# Side-chain changes in a minibinder against a DUF4265 protein

The target was a DUF4265 domain-containing protein from Enterobacteriaceae.

Target sequence: MEAYLTSKSEFIKVTFRLIQDEDGYPPVSYESVWLKRNSNGEYELDNIPLYIYGVSKGDVITFQKSNDEYVVGGIAKRKGNSTLRIYINEAQQKENVISALKSLGGHIGTSASAALFSLDIPSDIPFLRVDAFLKSKYDDGILDYEDACLQHGDIDPIRVTECERLFNIACTTP

Starting binder sequence: MESAEGFSESDIDEVFSRLEASGPSDQPEIFSWTADNGNDYSIIIKGNIARVKNTSKKVVAKFRLEDDEWVLIPV

Structure prediction before any mutation:
Amino acid sequence: MEAYLTSKSEFIKVTFRLIQDEDGYPPVSYESVWLKRNSNGEYELDNIPLYIYGVSKGDVITFQKSNDEYVVGGIAKRKGNSTLRIYINEAQQKENVISALKSLGGHIGTSASAALFSLDIPSDIPFLRVDAFLKSKYDDGILDYEDACLQHGDIDPIRVTECERLFNIACTTP
Amino acid sequence: MESAEGFSESDIDEVFSRLEASGPSDQPEIFSWTADNGNDYSIIIKGNIARVKNTSKKVVAKFRLEDDEWVLIPV
Repeated sequence: MEAYLTSKSEFIKVTFRLIQDEDGYPPVSYESVWLKRNSNGEYELDNIPLYIYGVSKGDVITFQKSNDEYVVGGIAKRKGNSTLRIYINEAQQKENVISALKSLGGHIGTSASAALFSLDIPSDIPFLRVDAFLKSKYDDGILDYEDACLQHGDIDPIRVTECERLFNIACTTP
Repeated sequence: MESAEGFSESDIDEVFSRLEASGPSDQPEIFSWTADNGNDYSIIIKGNIARVKNTSKKVVAKFRLEDDEWVLIPV
């Protein structure tokens, strides 16, 4: 048995291919993440996704080798975290928004853009409390936000279905 | 390191473990994660340079890929 990959590093880098729209968004054609091997021999996503739809930190991801890279194969298990993508309209408010989201129990993923970041909402954090804060700031014109991955049980099923439809459009899975 | 406020030697070791799975990149790659210390960081890999930033965009660590090994360099 060749166990060097699993015994040399607890992390594996895998790549998601992204579909860019006519305006060139997202500004990259792929996004790489780290997977960490757990005690059951499964690989859990150990990043806060930025442009990827349909997965959140903790989800069990399968992958396959393609040339000298690992490419995502599928999602074997979902762990209940949700991911939102947040666009700050008022730059002077960004640090206050981030501080508040952290106080609510969220975790922040940054981007190259000063205005864009992602939010990881752990499964044990009330999604509706975080969403109410974001809705208030959206109504005040401070930010826009979008659903990237919705796994909390207290979310309107119609909203979850629409988010899953975006996953099918944004990724190259048939 | 005698301080626990910032980016410790164990935080640097955690980054090395992740960088062992990562190579150089022509296109900038950004990885955001929550460290064992509970803080959120991102690492930006472009070419042979990796920069670790906190959520305030302050660079807390910097690495260069030299002879197929990542090496800690001054910020």

All structures and binding effects described here were computed from a model's assessment of the interface, and none was measured.

## The binder's first strand and the loop before it

Trial 1 made the change F31Q, and predicted binding was far weaker than for the starting binder, which remained the working design. Binder F31, on the first strand, had rested against target K13, S32, V33 and W34. Glutamine hydrogen-bonded to the backbone of target S32 and still touched W34, but it no longer reached K13 or V33. Binder E29 also lost its hydrogen bond to target S32. The new polar contact apparently could not make up for the broad nonpolar surface of the ring.

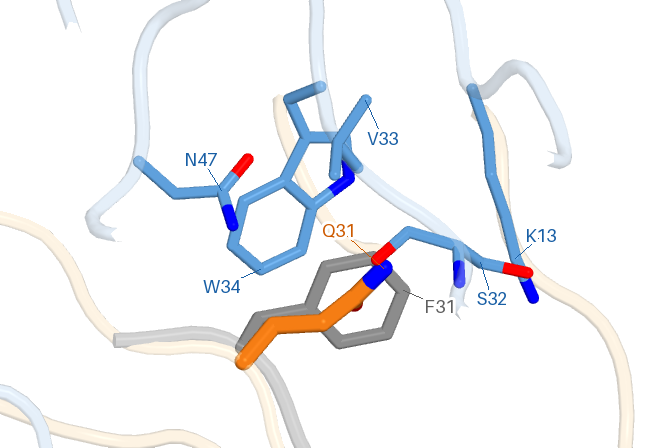
Binder change F31Q near target K13, S32, V33 and W34, with the old side chain in gray, the new one in orange and target residues in blue. In every panel, a dashed line is a polar contact in that particular model; the description keeps to bonds found in a majority of the models.

In trial 2, T34E left predicted binding about the same and was not kept. Binder T34, further along the strand, had packed against target H107 and hydrogen-bonded to it. Glutamate preserved both interactions and added a salt bridge to target K57, while binder E29 lost contact with target Y30. An exposed salt bridge may gain little over hydration of the separate charges.

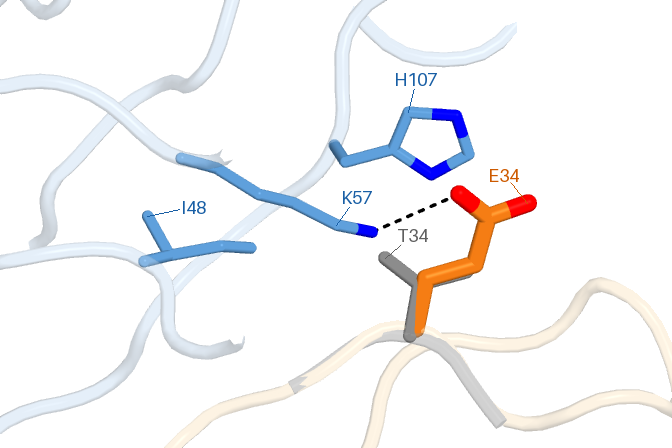
Binder change T34E with target I48, K57 and H107.

With S32R, in trial 3, the binder was far less likely to bind, by the model, and the change was discarded. Binder S32 had formed a backbone-to-backbone hydrogen bond with target I48, lain against G109 and hydrogen-bonded to the backbone of T110. The arginine variant could not be placed reliably on the target, so its contacts were unknown. A site this close to the target's main chain plausibly had no room for a long, charged side chain.

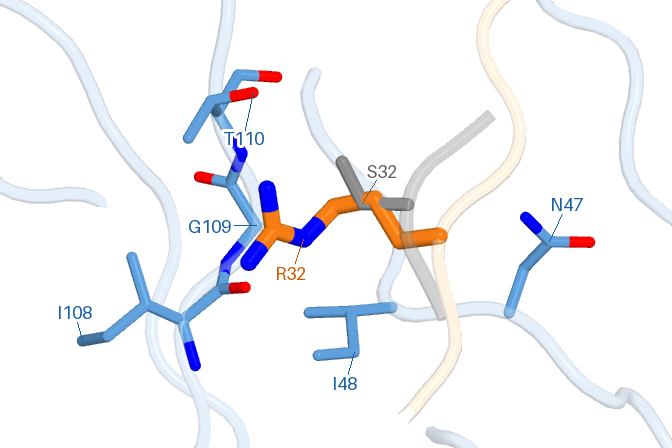
Binder change S32R, with the variant overlaid on the earlier design's pose, near target I48, G109 and T110.

Trial 4 tested Q27A, which ranked about level with the working design and was not adopted. Binder Q27, in the loop before the strand, had leaned on target Y30. Alanine made no lasting contact, and binder E29 also came away from Y30, suggesting that this part of the interface contributed little.

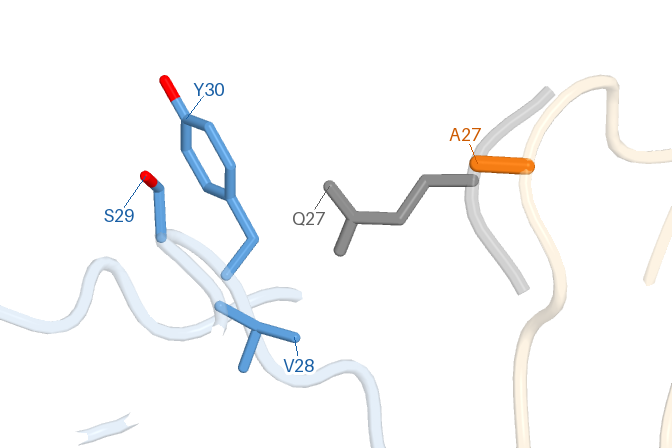
Binder change Q27A beside target V28, S29 and Y30.

## The binder's paired strands

The change D40Y, in trial 5, was predicted to weaken binding sharply and was dropped. Binder D40, on the second strand, had nestled against target H107 and I108, hydrogen-bonding to the histidine and to the isoleucine's backbone. The model found no dependable binding position for the tyrosine variant. A short carboxylate suits closely spaced hydrogen-bond donors, and tyrosine probably could not reproduce that arrangement.

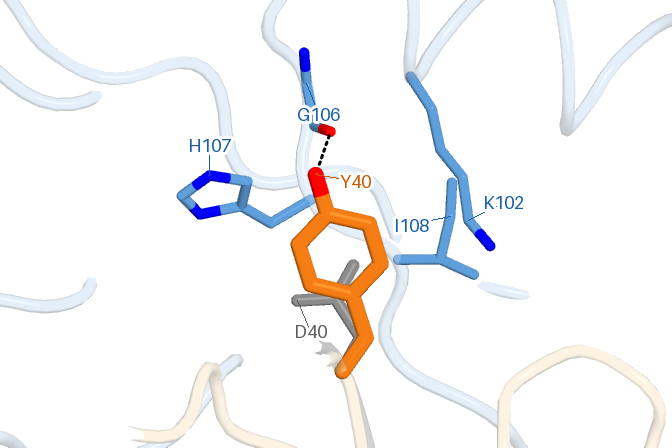
Binder change D40Y with target K102, G106, H107 and I108.

Trial 6 introduced W33Q, which ranked far worse and left the working design in place. Binder W33, on the first strand, had packed against target W34, whereas glutamine held no steady contact with the target. The binder shifted as a whole, losing the hydrogen bonds from its S22 to target W34 and from its T34 to target H107, as well as the packing of its D40 on target I108. A nonpolar residue here may have helped to seat the strand.

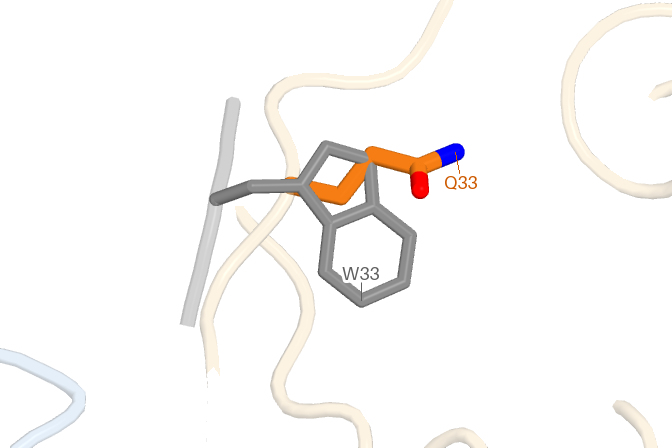
Binder change W33Q, with the old binder overlaid on the new pose and no target residue near enough to be drawn.

## The binder's helix

In trial 7, A21D was expected to reduce affinity and was set aside. Binder A21 had sat against the nonpolar side chains of target F11 and I12. Aspartate gave up that packing for a hydrogen bond to target S9, and neighboring binder S22 lost its hydrogen bond to target W34. A charged group was probably a poor match for this hydrophobic patch.

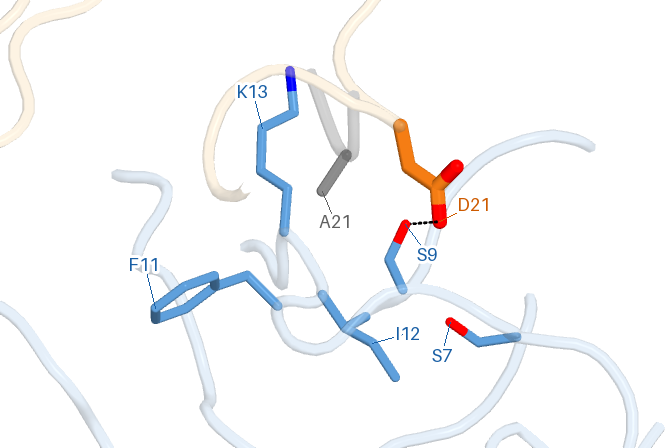
Binder change A21D with target S9, F11 and I12.

E20Q, in trial 8, made no clear difference to predicted binding and was not carried forward. Binder E20 had only grazed target K8 and S9, and glutamine lay against target Y4 instead. Neither the lost charge nor the new contact seemed to matter much at this edge of the interface.

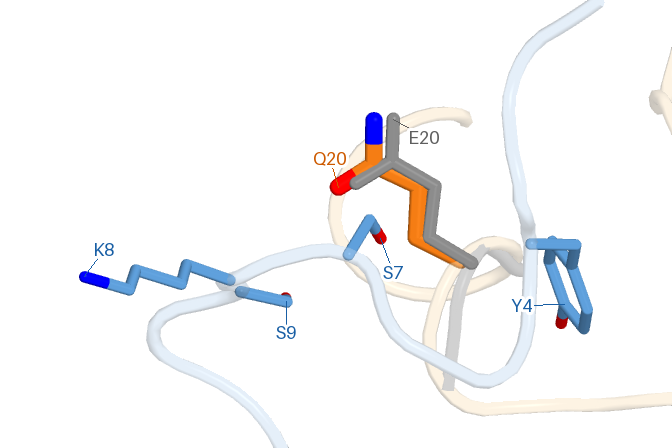
Binder change E20Q near target Y4, K8 and S9.

## The paired strands and the loop at binder position 57

Trial 9 made the change F31A, for which predicted binding was weaker, so phenylalanine stayed. Of the target residues that the ring had covered, alanine touched only W34. Binder R18 gained a backbone hydrogen bond with target W34, but binder S22 and W33 lost their contacts with it, and binder E14 came near the like-charged target D46. Alanine cost less than glutamine had, which suggested that lost packing was harmful and that a polar group here added a further penalty.

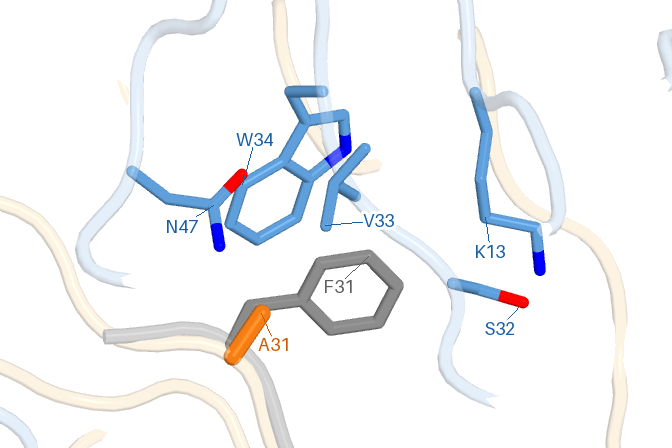
Binder change F31A with target K13, S32, V33 and W34.

Trial 10 tested D40V, which ranked far worse than the working design and was rejected. The variant had no trustworthy bound arrangement from which to read contacts. Valine is close to aspartate in size, but its side chain cannot hydrogen-bond to target H107 or the I108 backbone. Taken with the tyrosine result, this pointed to a need for aspartate's polar chemistry, beyond a simple limit on size.

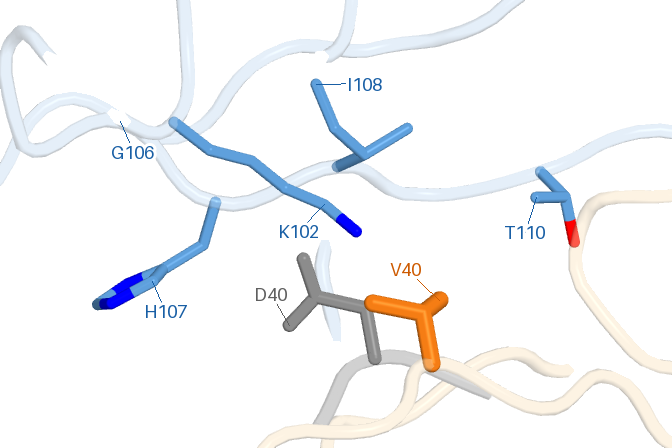
Binder change D40V with target H107, I108 and T110.

In trial 11, the binder change K57E was predicted to strengthen binding greatly, and the variant became the working design. The binder's loop lysine had hydrogen-bonded to the backbone of target S111, but it had also placed a positive charge near target K94. Glutamate formed a salt bridge with K94, and binder K53 took over the bond to the S111 backbone. Hydrogen bonds from binder R18 to the target D46 backbone and from binder T34 to target H107 were lost. The gain most likely came from turning repulsion into attraction, which would explain why it exceeded the effect of merely adding a salt bridge with T34E.

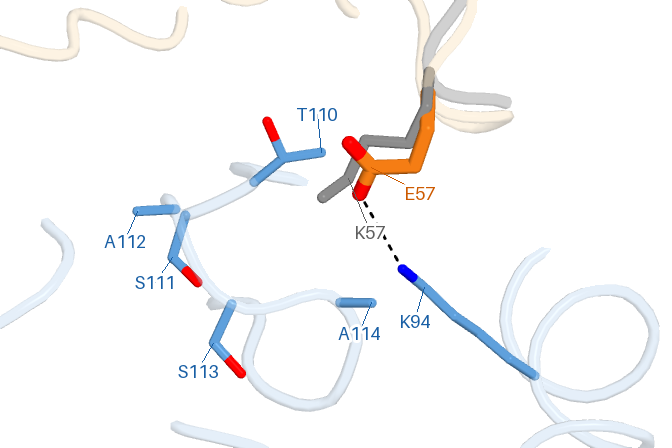
Binder change K57E with target K94, S111 and A112.

## The first strand near target W34 and I48

W33K, in trial 12, ranked worse than the new working design and was not retained. With K57E present, binder W33 only brushed target D46 and N47. Lysine brought its positive charge near target K57, binder R18 approached target K36, and binder K53 lost its bond to the target S111 backbone. These like-charge pairings may have outweighed a new backbone hydrogen bond between binder R18 and target W34.

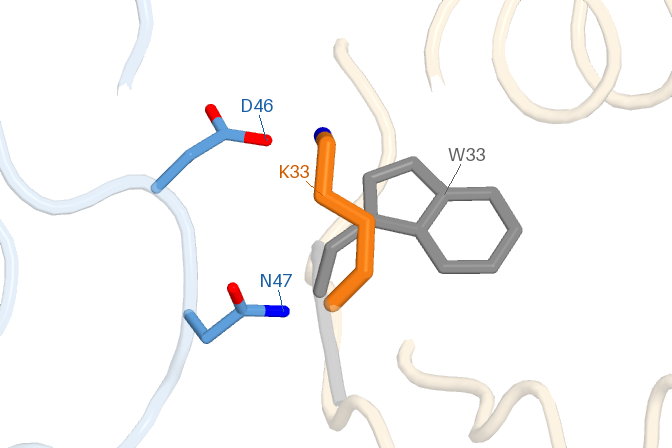
Binder change W33K beside target D46 and N47.

Trial 13 made the change F31M, and expected affinity was essentially unchanged, so the working design kept phenylalanine. Methionine still packed against target K13, S32 and W34, though not V33 or N47, which the ring reached in this design. Binder R18 gained hydrogen bonds with target W34 and the D46 backbone. Alongside the glutamine and alanine results, this implied that the site needed nonpolar bulk but not necessarily an aromatic ring.

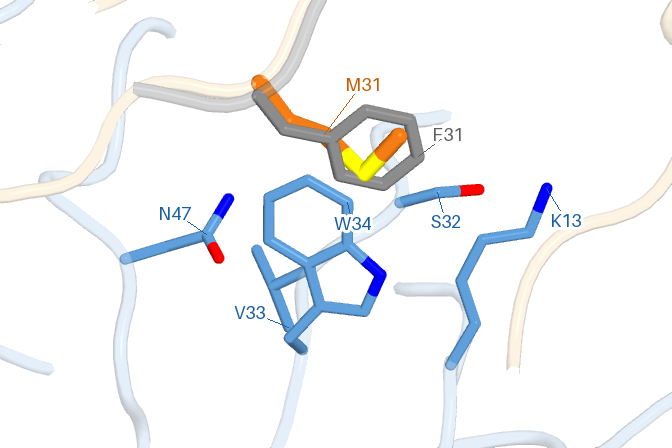
Binder change F31M with target K13, S32, V33, W34 and N47.

With W33V, in trial 14, the binder was more likely to bind, by the model, and this variant became the working design. Where tryptophan had made only glancing contact with target D46 and N47, valine packed against target W34. Binder R18 gained a backbone hydrogen bond with W34, and binder T34 bonded to target K57. Binder S32 lost its contacts with target G109 and T110 and exchanged its main-chain pairing with target I48 for a side-chain bond to that backbone. Valine favors strands and, unlike glutamine or lysine, is nonpolar, so it may have seated this segment better.

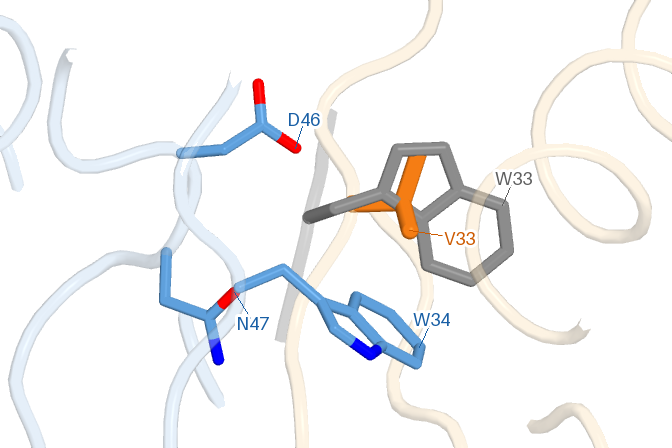
Binder change W33V with target W34, D46 and N47.

In trial 15, S32N ranked about the same as the working design and was not kept. Asparagine retained serine's hydrogen bond to the target I48 backbone, added a backbone hydrogen bond with target N47 and packed against N47, I48 and G109. Meanwhile, binder I30 lost contact with target S111, and binder S42 lost its bond to the target T110 backbone. These gains and losses may have cancelled. The site evidently tolerated a compact polar residue, in contrast to the arginine tried in the starting design.

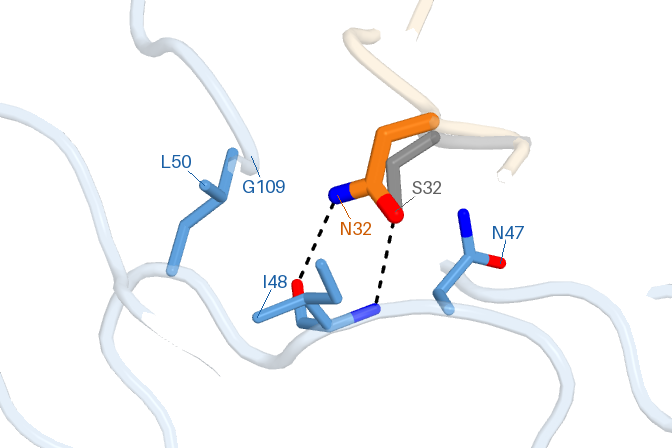
Binder change S32N with target N47, I48, L50 and G109.

## The resulting interface

The best design carried K57E and W33V. Its predicted binding was far stronger than that of the starting binder, and its interface was modelled with confidence.

Final binder sequence: MESAEGFSESDIDEVFSRLEASGPSDQPEIFSVTADNGNDYSIIIKGNIARVKNTSEKVVAKFRLEDDEWVLIPV

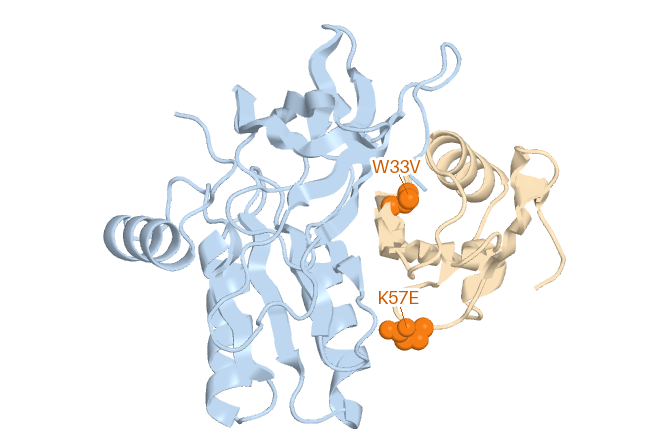
The final complex, with the target in pale blue, the binder in pale orange and the side chains that differ from the start as orange spheres.

The predictions favored nonpolar contact around target F11, I12 and W34. This meant alanine over aspartate at binder position 21, a large hydrophobic residue such as phenylalanine or methionine at 31, and valine at 33. On the polar side, they favored aspartate at binder position 40 against target H107 and I108, serine or asparagine at 32 beside the target I48 backbone, and glutamate at 57 opposite target K94. Binder positions 20, 27 and 34 tolerated the changes tried. The salt bridges from binder R18 to target D46 and from binder E29 to target K13 were present in the final model but were not tested directly.

The predictions argued against polar or charged groups at binder positions 21, 31 and 33, trimming 31 to alanine, a long charged residue at 32, replacing the carboxylate at 40, and placing positive charge next to the target's lysines.